Target, the UvrB interaction domain of Geobacillus stearothermophilus: GSHMGSPEEYRELVVSLRVGMEIERNALLRRLVDIQYDRNDIDFRRGTFRVRGDVVEIFPASRDEHCIRVEFFGDEIERIREVDALTGEVLGEREHVAIFPASHFV

Starting binder, a 115-residue nanobody (VHH): QVQLQESGGGLVQAGGSLRLSCAASGSSVSINSVTWYRQAPGKQREWVATMDKDGYLYYASSVEGRFTLSRDNAKNTVYLQMNSLKPEDTAVYYCNLKQGDLKYWGQGTQVTVSS

The starting site covers a helical stretch of the target (N26, A27, L29, R30, V33 and D34) and nearby loop residues (E24, Q36, D38, R39 and F105). The nanobody's CDR2 lies against the helix and reaches target D38 and R39, supported by framework residues W47 and S61. Its CDR3 meets target D34, Q36 and F105. Numbering runs sequentially along each chain and follows no antibody scheme.

All structures and binding effects described here are computed predictions, not measurements. Each mutant is built from and compared with the incumbent, the best design so far.

According to the prediction, Y56L makes the binder far worse at holding the target. Binder Y56, in CDR2, rests against target R39, whereas the leucine mutant has no reliable bound pose. A flat aromatic ring can lie along an arginine side chain, and branched leucine is probably a poor substitute.

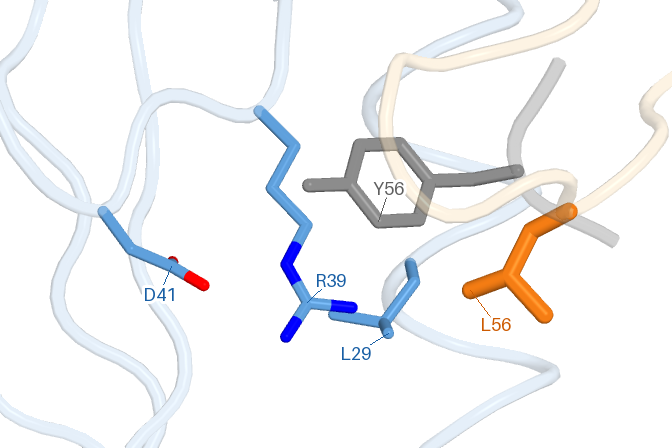
The Y56L swap with target L29, R39 and D41, showing the old side chain in gray, the new one in orange and target residues in blue. The close-ups each come from a single predicted structure, whose polar contacts are dashed; a bond that most other predictions lack is treated as absent in the text.

The Y58D mutant is predicted to bind far less tightly than the incumbent. Binder Y58, also in CDR2, covers L29 and V33 on the target helix, and with aspartate the complex cannot be modelled with confidence. A short, charged side chain plausibly both uncovers this nonpolar patch and is costly to bury there.

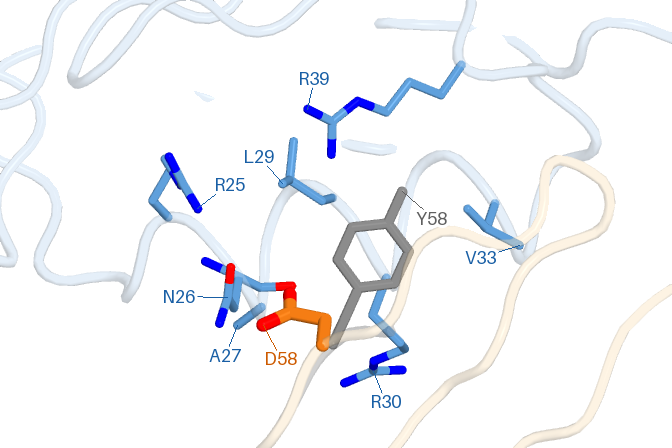
Y58D, overlaid on the earlier design's pose, with target residues including L29, R30 and V33.

For K98R, predicted affinity shows no real departure from the incumbent. In CDR3, lysine forms a salt bridge with target D34, while arginine leans on the same residue and hydrogen-bonds to its backbone. One interaction appears to replace another of similar value, and K98 stays.

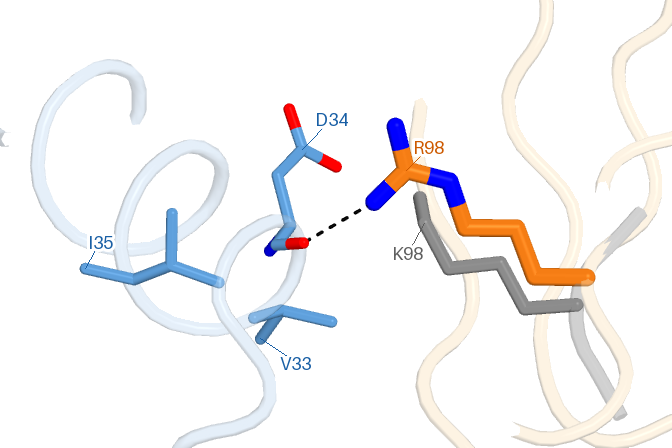
K98R with target V33, D34 and I35.

When Y56L is combined with L102N, the result is a large loss in predicted binding. Binder L102 has no consistent target contact at this stage, Y56 lies against target R39, and the mutant finds no dependable pose. Y56L is already damaging alone, so this says little about asparagine at 102 except that it offers no rescue.

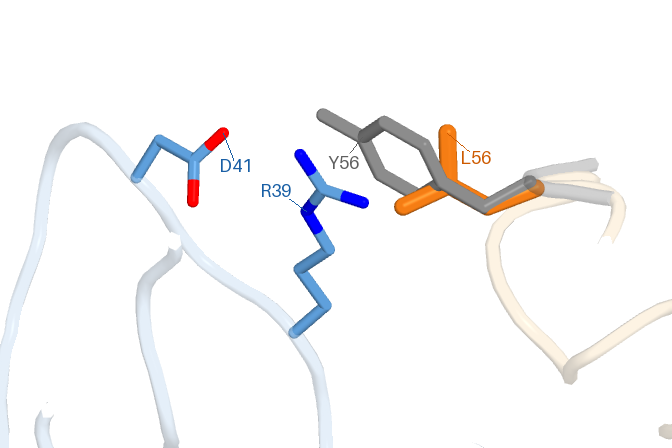
Y56L, overlaid on the earlier design's pose, with target R39 and D41.

D52S is predicted to leave the binder much less able to hold the target. Binder D52, in CDR2, sits against target V33, and with serine the binding arrangement becomes uncertain. Contact with valine does not explain a need for aspartate; the carboxylate may help organize CDR2, but that is conjecture.

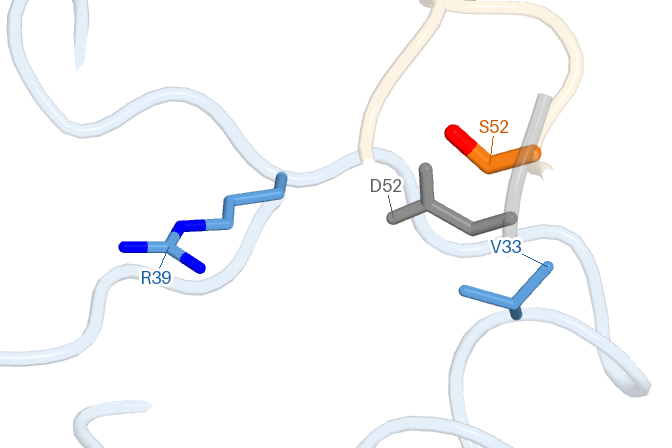
D52S with target V33 and R39.

The mutant carrying D101V and Y104W is predicted to bind more tightly than the incumbent. Binder D101 hydrogen-bonds to target Q36 and touches target F105; valine gives up the hydrogen bond and keeps the packing. Neither aromatic residue at binder 104 engages the target consistently. A nonpolar neighbor may suit F105 better than a charged one, although neither swap is tested alone. Both CDR3 swaps pass into the new incumbent.

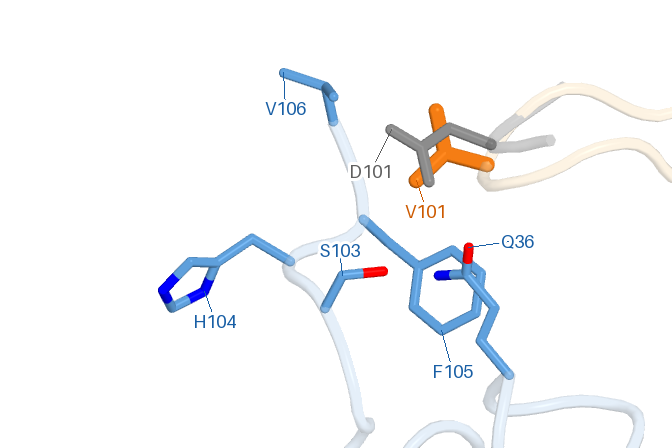
D101V with target Q36, S103, H104, F105 and V106.

For D52G with Y56F, predicted affinity declines steeply from the incumbent. Glycine only grazes target V33, where aspartate made fuller contact. Phenylalanine still lies against target R39, but the binder shifts position. Removing the side chain at 52 is a plausible cause given the D52S result, though the missing tyrosine hydroxyl could also matter.

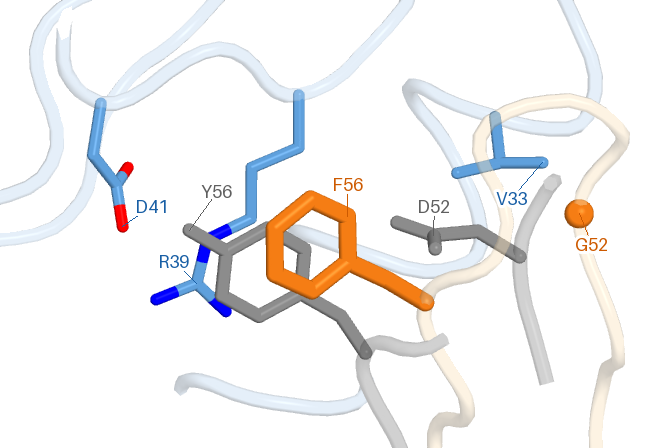
Y56F and D52G with target V33, R39 and D41.

Pairing D52S with Y59K gives a large loss in computed binding relative to the incumbent. Serine maintains contact with target V33, and binder residue 59 keeps its backbone hydrogen bond to target N26, which needs no particular side chain. The pose moves, but these local contacts do not explain the loss. The result agrees with D52S alone and leaves the effect of Y59K unresolved.

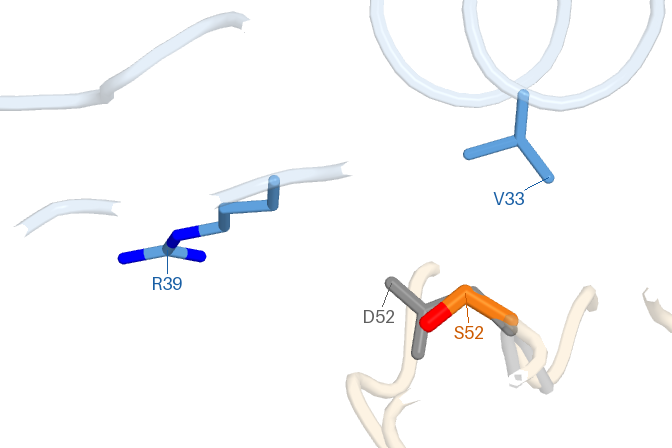
D52S with target V33 and R39.

According to the prediction, S33G makes the binder worse at holding the target. Binder S33, in CDR1, brushes target V33, and glycine retains no regular contact. So light a touch seems insufficient to explain the decline, and glycine may also loosen the loop.

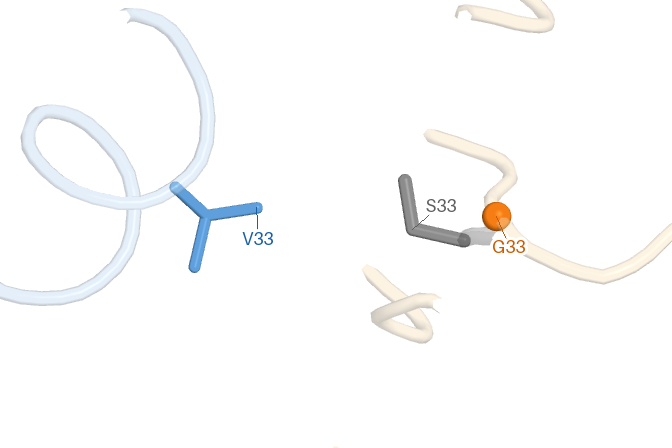
Binder swap S33G with target V33.

The K53Q mutant is expected to bind far less tightly than the incumbent. Binder K53, in CDR2, forms a salt bridge with target D38, which glutamine replaces with a hydrogen bond. Since contact survives while the charge disappears, the attraction between opposite charges is probably what matters here.

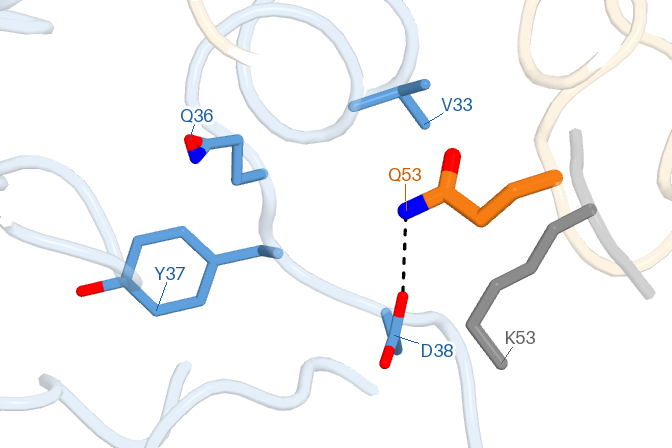
K53Q with target V33, Q36, Y37 and D38.

For Y56P with V101I, modelled affinity falls far below that of the incumbent. Binder Y56 and V101 rest against target R39 and F105, respectively, and the mutant yields no trustworthy pose. Proline both removes the aromatic ring and restricts the CDR2 backbone, making it the likelier cause, but the effect of the larger isoleucine cannot be separated.

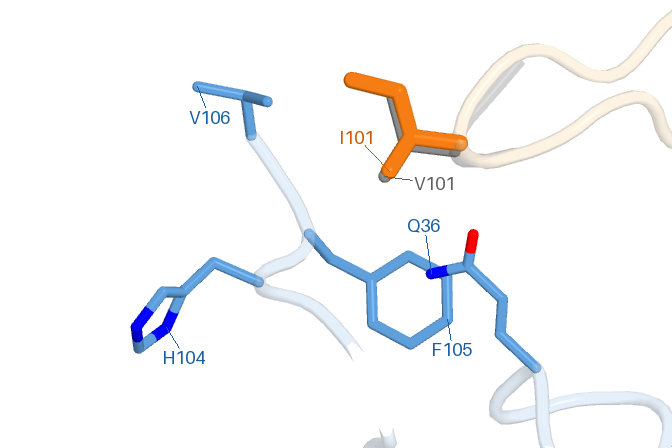
V101I, overlaid on the earlier design's pose, with target Q36, H104, F105 and V106.

With Y56Q, the result for predicted binding is a loss relative to the incumbent. Glutamine makes only glancing contact with target R39, and the binder settles differently. Both polar glutamine and nonpolar leucine thus fall short of tyrosine, suggesting that its broad, flat shape matters more than polarity alone.

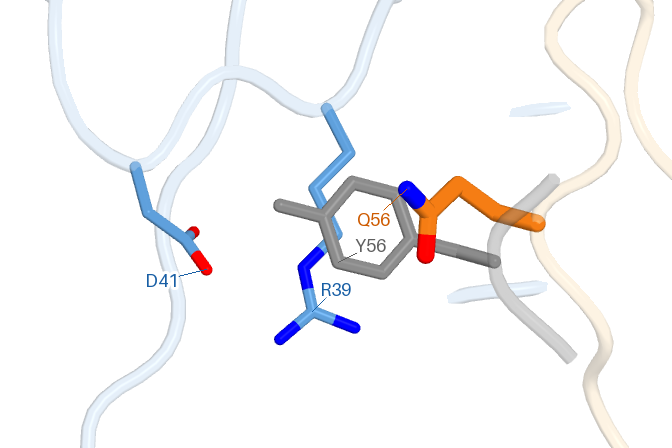
Y56Q with target R39 and D41.

Together, T35I and Y56H are predicted to make the binder far worse at holding the target. Binder T35, in CDR1, lies just within reach of target D34, and Y56 lies against target R39; the mutant cannot be placed reliably. Histidine's smaller, more polar ring may partner arginine poorly, or isoleucine may fit badly near the acidic D34. The paired swaps leave both readings open.

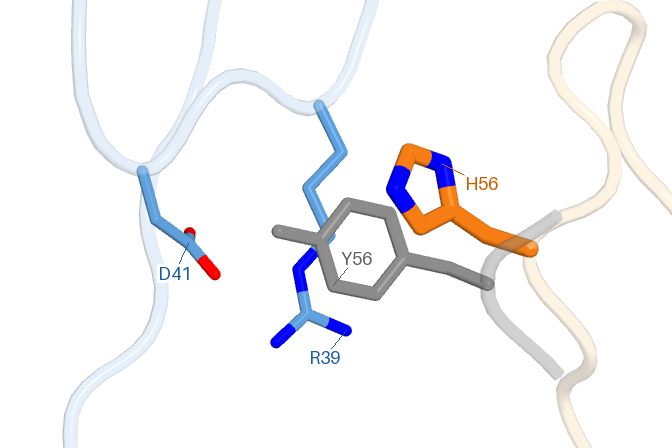
Y56H with target R39 and D41.

The mutant combining Y58D and G100S is computed to bind much less tightly than the incumbent. Binder Y58 covers target L29 and V33, while G100, in CDR3, skims target Q36. No convincing pose emerges after the swaps. This mirrors Y58D alone, so serine at 100 cannot be judged.

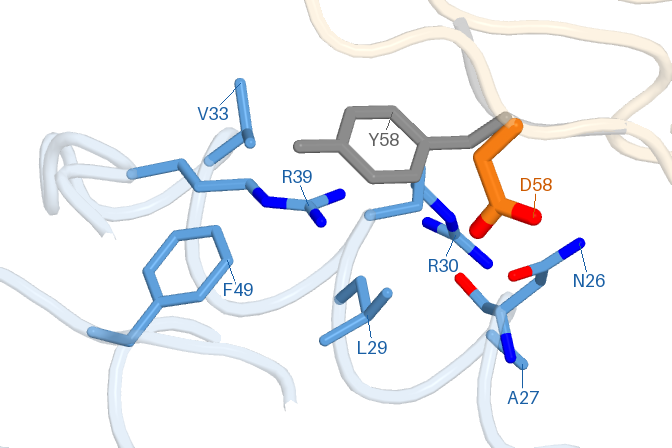
Y58D, overlaid on the earlier design's pose, with target residues including L29, V33 and F49.

For Y58N with G100S, predicted affinity drops sharply from the incumbent. The pose is again too uncertain to show what replaces the contacts with target L29, V33 and Q36. Asparagine resembles aspartate without the charge, which suggests that losing the ring is itself harmful, although G100S could contribute.

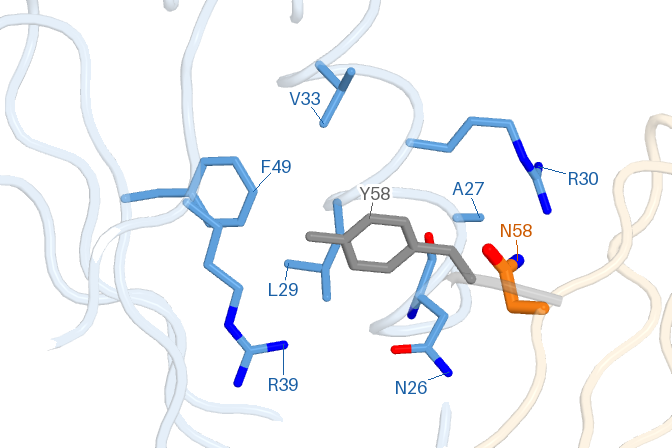
Y58N with target residues including L29, R30, V33 and F49.

Combining D54F and K103G produces a gain in predicted binding over the incumbent. In CDR2, D54 hardly reaches target R39, whereas phenylalanine lies against target D38. In CDR3, the faint contacts of K103 with target H3 and E9 give way to a faint contact between glycine and target S6. The pose also changes. The ring may add packing surface while glycine lets CDR3 approach more closely, but neither effect is isolated. Both swaps join D101V and Y104W in the incumbent.

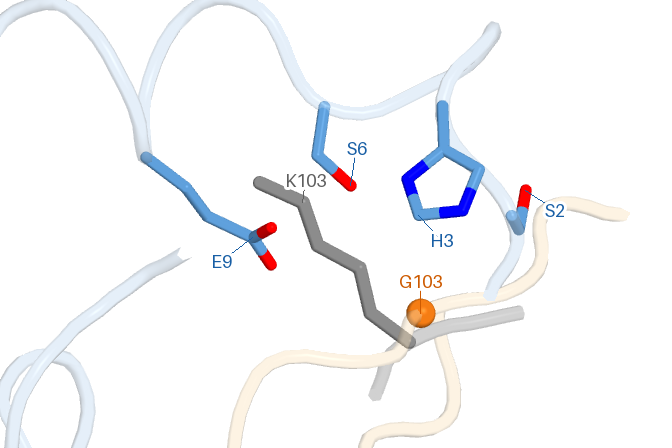
K103G with target S2, H3, S6 and E9.

According to the prediction, W104Y makes the binder far better at holding the target. Tryptophan has no stable target contact, whereas the restored tyrosine rests against target M4. Elsewhere, binder N32 gains a hydrogen bond to the backbone of target V33, binder N96 gains one to target E9, and binder V101 reaches target L13. Binder T50 loses its packing against target R30, and binder K98 its salt bridge with target D34.

Tyrosine at 104 has no regular contact in the starting design, so its value appears to depend on the intervening swaps, which may let the smaller ring settle beside the target's N-terminal segment. This mutant becomes the incumbent.

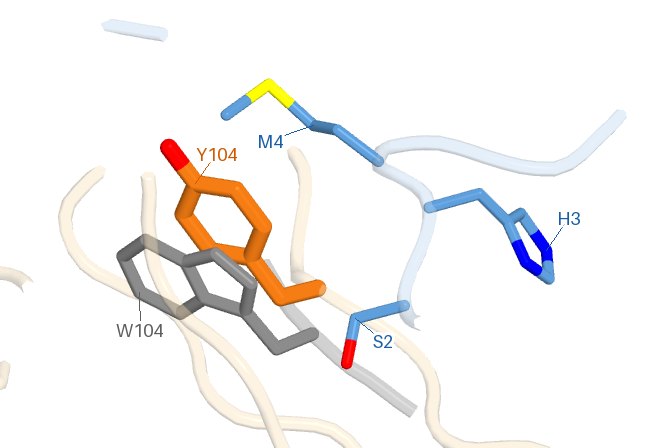
W104Y with target S2, H3 and M4.

The K53H mutant is predicted to bind far less tightly than the incumbent. Histidine loses the salt bridge to target D38 and finds no lasting contact in its place. Other contacts go too: binder L4 with target S2, binder N32 with target V33, and binder V101 with target I35. Histidine is shorter than lysine and mostly uncharged at neutral pH, so this result, like K53Q, points to a need for a positive charge within reach of D38.

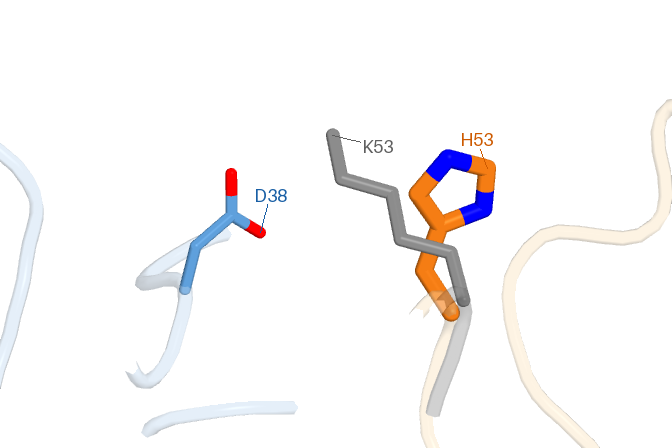
K53H with target D38.

The best design overall is the one produced by the W104Y swap: QVQLQESGGGLVQAGGSLRLSCAASGSSVSINSVTWYRQAPGKQREWVATMDKFGYLYYASSVEGRFTLSRDNAKNTVYLQMNSLKPEDTAVYYCNLKQGVLGYWGQGTQVTVSS

It differs from the start by D54F, D101V and K103G, with position 104 back at tyrosine. Its predicted binding is far better than that of the starting nanobody, and its interface is modelled with confidence.

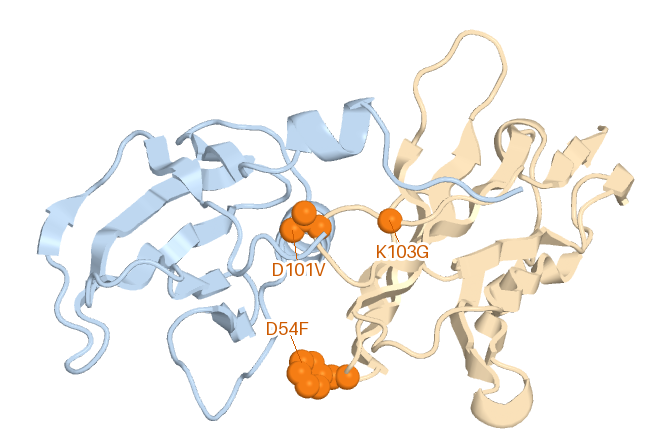
The whole final complex, with the target in pale blue, the binder in pale orange and side chains that differ from the start as orange spheres.

Against this target, the predictions favor a CDR2 that covers the helix and the loop after it. That means tyrosine at binder 58 over target L29 and V33, tyrosine at 56 against target R39, lysine at 53 paired with target D38, and aspartate at 52 beside target V33. Phenylalanine at 54 fits alongside, though its separate contribution is unknown. Framework W47 on the helix and S61 at target E24 make contact in both the starting and best designs, but are untested.

In CDR3, the favored combination is nonpolar valine at 101, near target L13, I35 and F105, with glycine at 103 and tyrosine rather than tryptophan at 104. In that setting, binder L102, G103, Y104 and framework W105 engage the target's N-terminal segment through packing and backbone hydrogen bonds, while binder N96 and K98 pair with target E9.

The predictions disfavor removing the positive charge at binder 53, shrinking the side chains at 52 or 33, giving up the tyrosine ring at 56, and placing short polar or acidic residues at 58, over the nonpolar patch of the target helix.